# Substitutions in a nanobody directed at a NikR nickel-binding domain

The target was the transcription factor NikR nickel binding C-terminal domain-containing protein from Alphaproteobacteria.

Target sequence: MVAERGLPSRSQMIAELIRHELAEHSGERPDAMLAGTITLIYRAESGRVRHALAQTQLGYVKEVISAQNVFLEDDQAMEVLLVQGPAERLQQLCDALRKVRGVQQIKLVTTTALLPPLHFHGDDAPFDGESTPP

Starting nanobody (numbered sequentially): EVQLLESGGGLVQPGGSLRLSCAASGRPISLYGMAWFRQAPGKERELVSEIYIDGSAYYADSVKGRFTISRDNSKNTLYLQMNSLKPEDTAVYYCNAEQASDDKVLDYWGQGTLVTVSS

A model of the two together, with the target as the first chain:
């Protein structure tokens, strides 16, 4: 038998509003792990801005997963960073990039949907040597 | 938001020196890209110098070797040391703080300080 499709009750609606509010605030905790993108537009006529953007990113090697760069018309460029890390670190990176002179637009968009865990080939146990600790 | 107040302008003879200061309040200057501009009478405002996050600087060709930009984040102040001044350096000098947003550049300007280089 097909169950009747009901409208949400008042308590279901209230619970959904609370869950929505909690989801919106989960990314505000400094230690919350987030994934996302930073998209920026910058002046590209001299290469100086791109160099400064790269220097800034060196402080965030663990958070920046990848970057794409596309040259646009009118001596502009777009860079899109795929990022993951603590919410505070991602905001700090965005803030550091926005103060680079020549950046014209910048937006951080985050989600709690994290990137999958990585496997790497180095999970073999070390060779058992004959060293004896004291 | 951030407010900028320039000082240190005045009348100086050719070959003289001045040090301009830009005191910031409301927000730390470490949040912004900082620069000096100038505008001579009847001319458009021009970039004089800007300072980058690694401490290096850009200088317009007309001032290179004579002017030095610096900042002191602990005093929340940007400086422009101007040496070997020429009559061509006569202008109102402006401090500028720049920050990108989602869809535009946010600019903050001081009121300017007048530098006159004249005998």
């Amino acid at each position: 038998m097909v169950a009747e499709r009901g409208l949400p009750s008042r308590s279901q609606m209230i619970a959904e509003l609370i869950r929505h509010e909690l989801a919106e605030h989960s990314g505000e905790r400094p230690d919350a792990m987030l994934a996302g993108t930073i998209t920026l537009i910058y002046r590209a006529e001299s290469g100086r801005v791109r160099h400064a953007l790269a220097q800034t990113q060196l402080g965030y090697v663990k958070e920046v997963i990848s970057a794409q760069n596309v040259f646009l018309e009118d001596d502009q460029a777009m860079e899109v960073l795929l990022v993951q890390g603590p919410a505070e670190r991602l905001q700090q990176l965005c803030d550091a990039l926005r103060k680079v002179r020549g950046v014209q637009q910048i937006k951080l968009v985050t989600t709690t949907a994290l990137l999958p865990p990585l496997h790497f080939h180095g999970d073999d146990a070390p060779f058992d040597g004959e060293s004896t600790p004291p | 938001e951030v407010q900028l107040l320039e000082s240190g302008g005045g009348l100086v003879q050719p070959g003289g020196s001045l040090r301009l200061s830009c005191a910031a309040s409301g927000r730390p200057i470490s949040l912004y890209g900082m620069a000096w501009f100038r505008q001579a009478p009847g001319k458009e405002r021009e970039l004089v110098s800007e300072i980058y996050i690694d401490g290096s600087a850009y200088y317009a060709d007309s001032v290179k070797g004579r002017f030095t930009i610096s900042r002191d984040n602990s005093k929340n102040t940007l400086y422009l040391q101007m040496n070997s001044l020429k009559p061509e350096d006569t202008a109102v000098y402006y401090c500028n703080a720049e920050q990108a947003s989602d869809d535009k550049v946010l600019d903050y300007w001081g009121q300017g300080t007048l530098v006159t280089v004249s005998s």

All structures and effects on binding were predicted computationally rather than measured.

## Asp103 to Gly

Substitution of Asp103 with Gly in CDR3 was predicted to impair binding severely. The aspartate had only grazed target Gln104 and Gln105, yet the variant could not be placed reliably on the target. Such slight contacts did not explain the loss, although glycine may have made the loop too flexible.

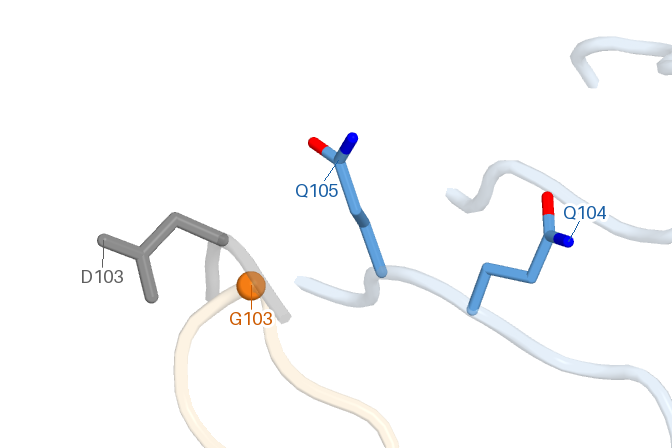
Asp103 to Gly near target Gln104 and Gln105, with the old side chain in gray, the new one in orange and target residues in blue. These views use one predicted model apiece and draw its polar contacts as dashes; some don't hold up in repeat predictions, and the text doesn't count them.

## Glu98 to Ile

Glu98 to Ile in CDR3 was computed to be favorable and entered the parent sequence. The glutamate had packed and formed a salt bridge with target Arg101 and hydrogen-bonded to the backbone of target Gly102. Isoleucine instead lay against target Lys99 and Arg101, whose long aliphatic stems can accept a hydrophobic neighbor. This packing apparently outweighed the lost polar bonds, along with the loss of binder Gly33's backbone bond to Lys99 and binder Ala35's contact with Arg101.

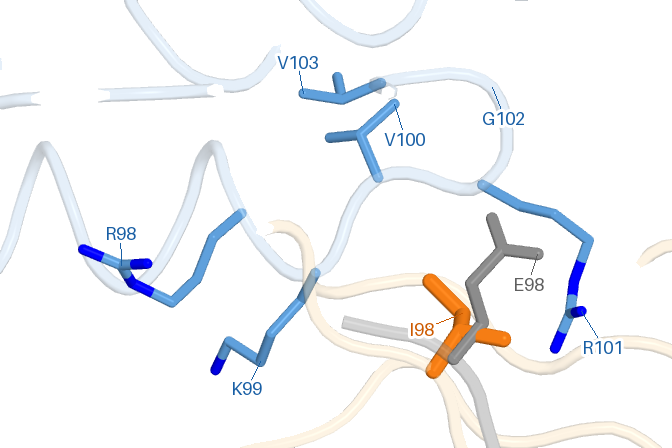
Glu98 to Ile beside the target segment from Arg98 to Val103.

## Ser101 to Thr

Changing Ser101 to Thr in CDR3 was expected to help, and the substitution was carried forward. Both residues made a main-chain hydrogen bond with Ile106 in a target strand, so the contacts did not account for the gain. Being β-branched, threonine may have favored the extended backbone suited to such pairing.

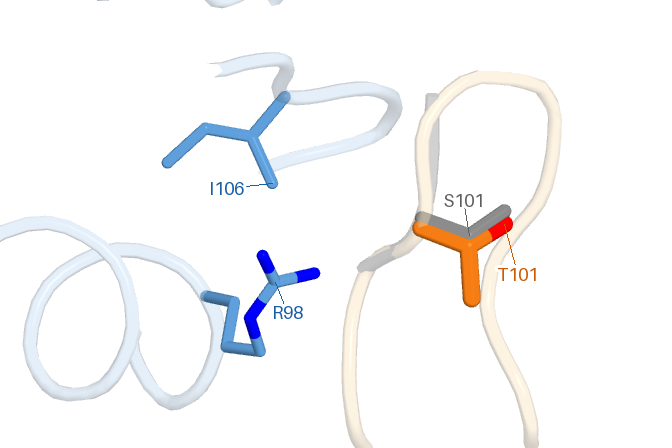
Ser101 to Thr with target Arg98 and Ile106.

## Ile53 to Asp

Ile53 to Asp in CDR2 was predicted to stabilize the complex and joined the parent sequence. Isoleucine had rested against Ala96 in a target helix, whereas aspartate formed a salt bridge with nearby target Lys99. Charge pairing probably suited this site better, even though binder Glu50 ceased to pack against target Arg101.

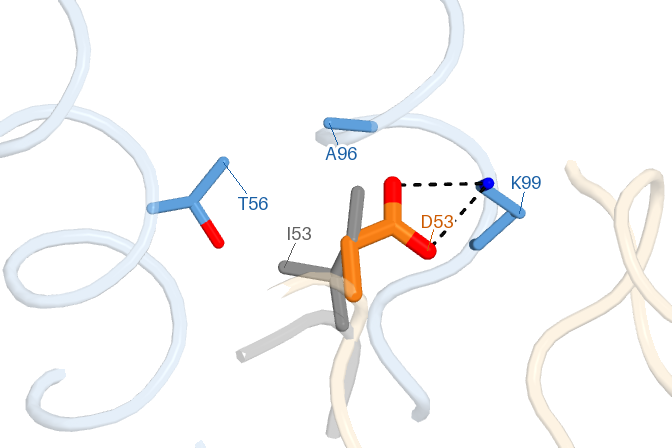
Ile53 to Asp with target Thr56, Ala96 and Lys99.

## Lys104 to Gly

The variant carrying Lys104 to Gly in CDR3 ranked level with the parent sequence and was not kept. Lysine had brushed target Gln104, and glycine was similarly peripheral to target Gln104 and Gln105, suggesting that the side chain contributed little.

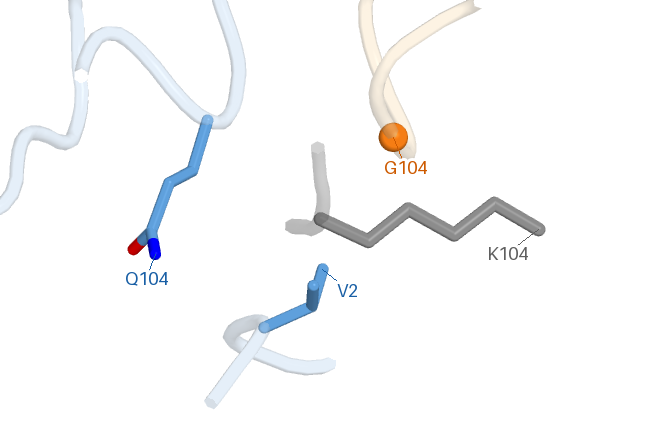
Lys104 to Gly with target Val2 and Gln104.

## Asp102 to Trp

Replacing Asp102 with Trp in CDR3 was computed to be unfavorable, so aspartate was retained. It had both packed against target Lys107 and formed a salt bridge with it. Tryptophan kept the packing and added a main-chain hydrogen bond to target Ile106, but these evidently did not compensate for the missing charge pair.

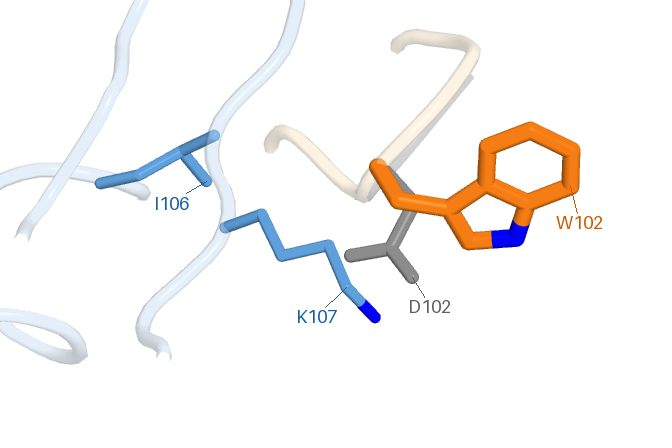
Asp102 to Trp with target Ile106 and Lys107.

## Leu31 to Glu

Leu31 to Glu in CDR1 had no appreciable predicted effect and was set aside. Both side chains made only glancing contact with target Lys99, and the added negative charge produced no salt bridge.

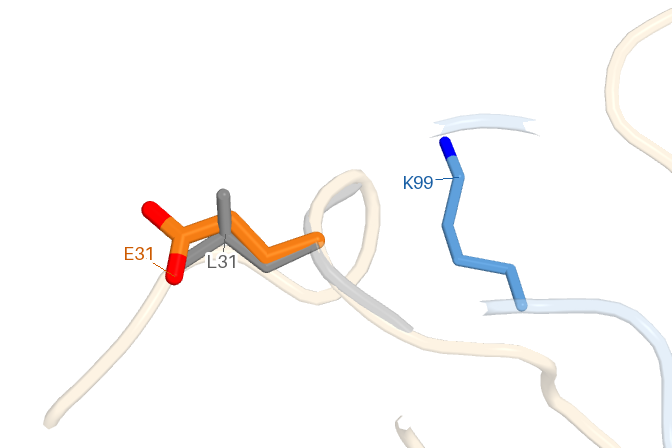
Leu31 to Glu near target Lys99.

## Arg27 to Gly

Predicted binding was essentially unchanged by Arg27 to Gly in CDR1, and the parent sequence stood. Neither residue had a persistent contact with the target, consistent with a position outside the interface.

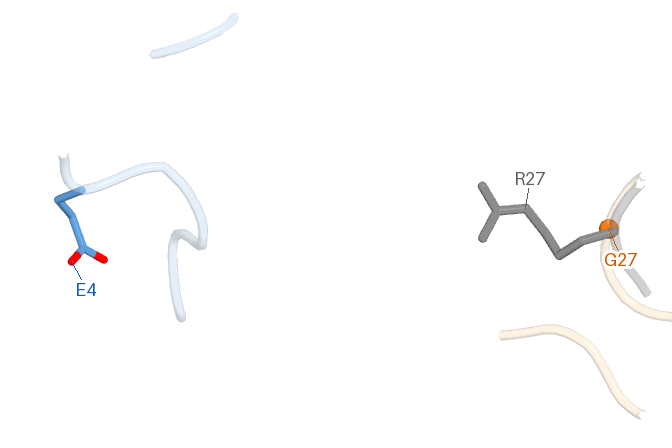
Arg27 to Gly with target Glu4.

## Asp103 to Asn

Asp103 to Asn in CDR3 was computed to be neutral and was not adopted. Asparagine, similar in shape but uncharged, skimmed target Gln104 and Gln105 as aspartate had. Together with the glycine variant, this suggested that the charge was dispensable but that a side chain helped to maintain the loop's conformation.

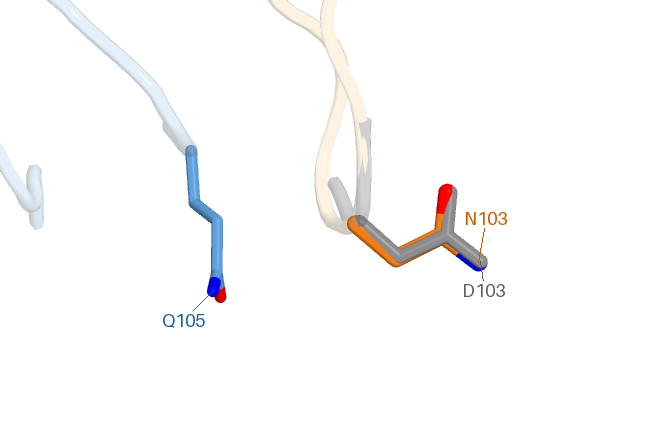
Asp103 to Asn near target Gln105.

## Ser30 to Asp

With Ser30 changed to Asp in CDR1, the design ranked about the same, and serine remained. The backbone hydrogen bond to target Lys99 persisted, and the new carboxylate found no partner on the target.

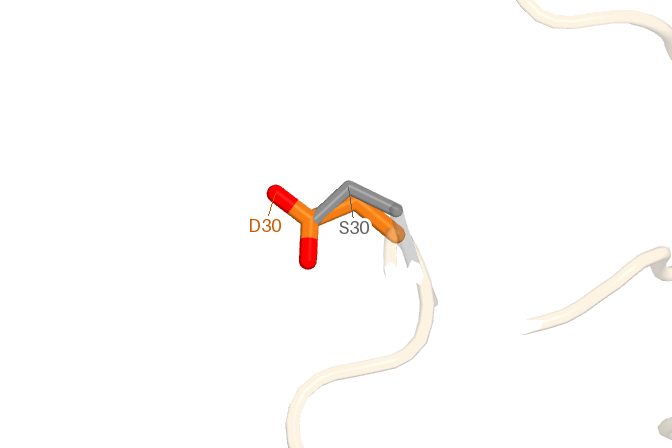
Ser30 to Asp, with no target residue close enough to be drawn.

## Gly33 to Ser

Gly33 to Ser in CDR1 was predicted to destabilize the complex strongly and was discarded. Serine preserved the backbone hydrogen bond to target Arg101 and added packing against target Lys99, while binder Glu50 regained packing on Arg101. However, binder Ile98 lost contact with Lys99, and framework Leu47 with target Arg48. Even a small side chain appeared to crowd this site and shift its neighbors.

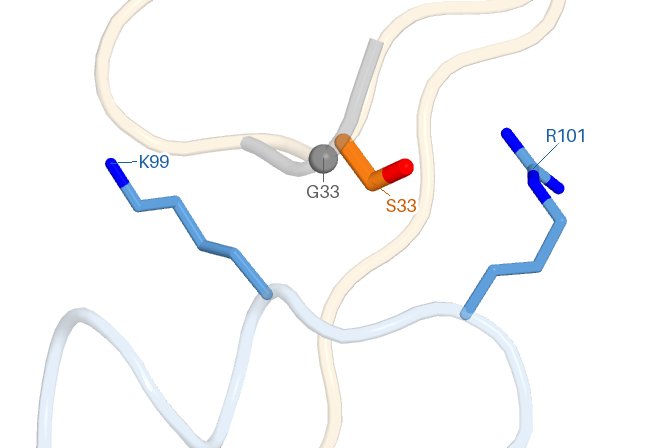
Gly33 to Ser with target Lys99 and Arg101.

## Glu50 to Tyr

Substituting Tyr for Glu50 in CDR2 was expected to hurt substantially, and the parent sequence was kept. The glutamate had formed salt bridges with target Arg48 and Arg101, and without it no dependable binding mode emerged. A bulky, neutral ring could not supply that charge pairing and may also have fitted poorly between the arginines.

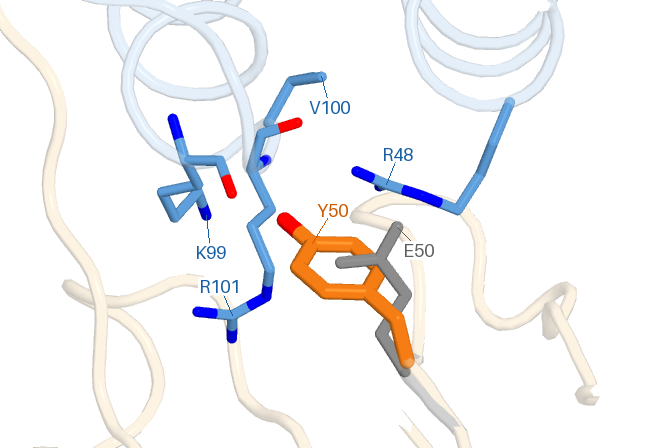
Glu50 to Tyr, overlaid on the parent pose, with target Arg48, Lys99, Val100 and Arg101.

## Gln99 to Glu

The Gln99 to Glu variant in CDR3 ranked worse and was dropped. Glutamine had packed against Arg98 in a target helix, but glutamate scarcely reached it. No salt bridge formed despite the opposite charges, so the neutral amide seemed better suited to lying along this arginine.

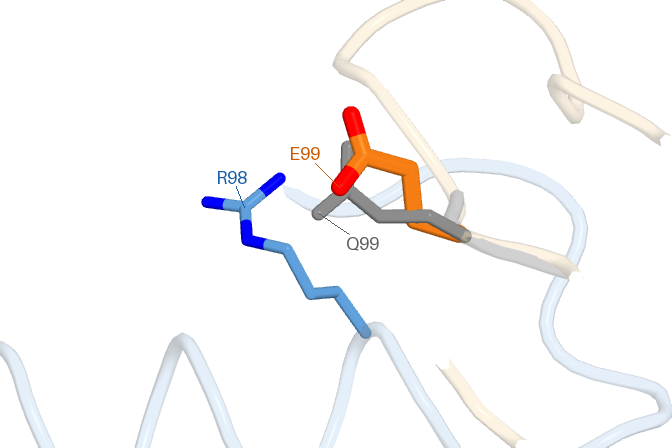
Gln99 to Glu beside target Arg98.

## Asn96 to Tyr

Asn96 to Tyr, at the base of CDR3, was computed to be highly unfavorable and was not retained. Asparagine had hydrogen-bonded to target Arg101, whereas the variant's position on the target was uncertain. The much larger ring probably intruded on the space occupied by that arginine.

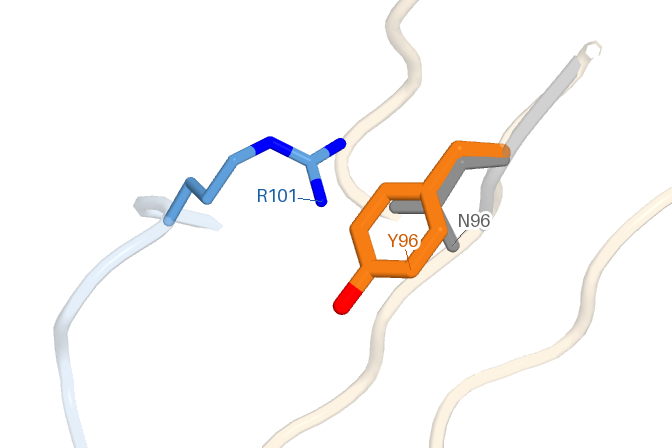
Asn96 to Tyr, overlaid on the parent pose, with target Arg101.

## Arg27 to Lys

Arg27 to Lys in CDR1 was expected neither to help nor to hurt, leaving the parent sequence unaltered. Like arginine and glycine at this position, lysine did not engage the target consistently.

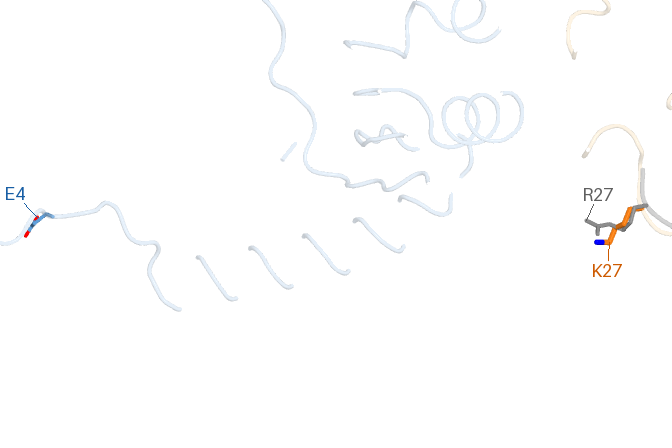
Arg27 to Lys with target Glu4.

## Tyr32 to Gln

Exchanging Tyr32 for Gln in CDR1 was predicted to impair binding greatly, and tyrosine was kept. Its contact with target Lys99 had been marginal, which did not explain why the variant lacked a well-defined complex. The aromatic ring may have supported the nanobody's own loops.

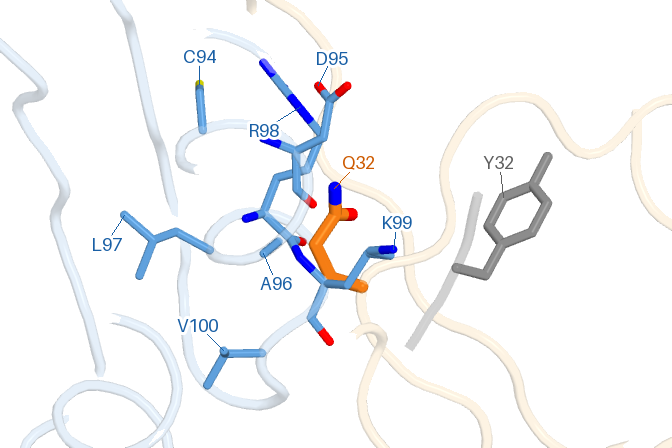
Tyr32 to Gln, overlaid on the parent pose, with the target segment from Cys94 to Val100.

## Final design and preferences of the target

The best design combined Ile53 to Asp, Glu98 to Ile and Ser101 to Thr. It ranked far better than the starting nanobody, and its interface was predicted with confidence.

Final sequence: EVQLLESGGGLVQPGGSLRLSCAASGRPISLYGMAWFRQAPGKERELVSEIYDDGSAYYADSVKGRFTISRDNSKNTLYLQMNSLKPEDTAVYYCNAIQATDDKVLDYWGQGTLVTVSS

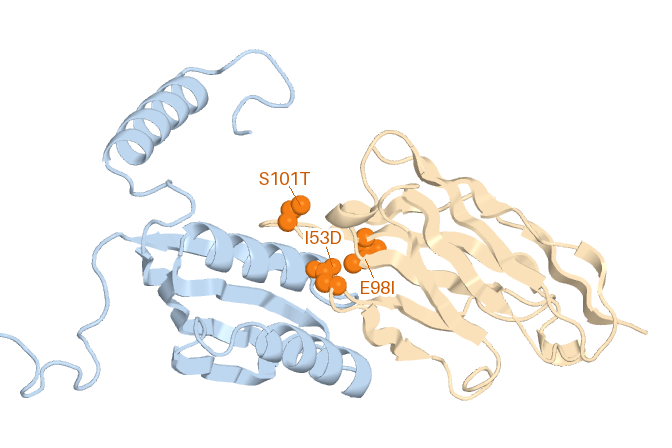
The final complex, with the target in pale blue, the nanobody in pale orange and side chains that differ from the start as orange spheres.

The predictions favored a binder that met the target's basic residues with both well-placed acids and nonpolar packing. The acids were Glu50 against target Arg48 and Arg101, Asp53 against target Lys99, and Asp102 against target Lys107. Hydrophobic Ile98 was preferred alongside target Lys99 and Arg101, and neutral Gln99 alongside target Arg98. Around Arg101, the models favored a compact polar residue at binder position 96 and glycine at 33.

Backbone hydrogen bonds from binder Ala100 to target Arg98 and from Thr101 to target Ile106 anchored CDR3. Further packing, not tested by substitution, placed binder Phe37 on target Arg101, Leu47 and Tyr58 on Arg48, Tyr52 on Ala52, and Val105 on Gln104.

The predictions disfavored aromatic replacements at binder positions 50, 96 and 102, a side chain at 33, and loss of the ring at 32 or the side chain at 103, despite the slight target contact of those last positions. Added negative charge was not enough in itself, bringing no computed gain at 30 or 31 and a loss at 99, where in each case it formed no salt bridge.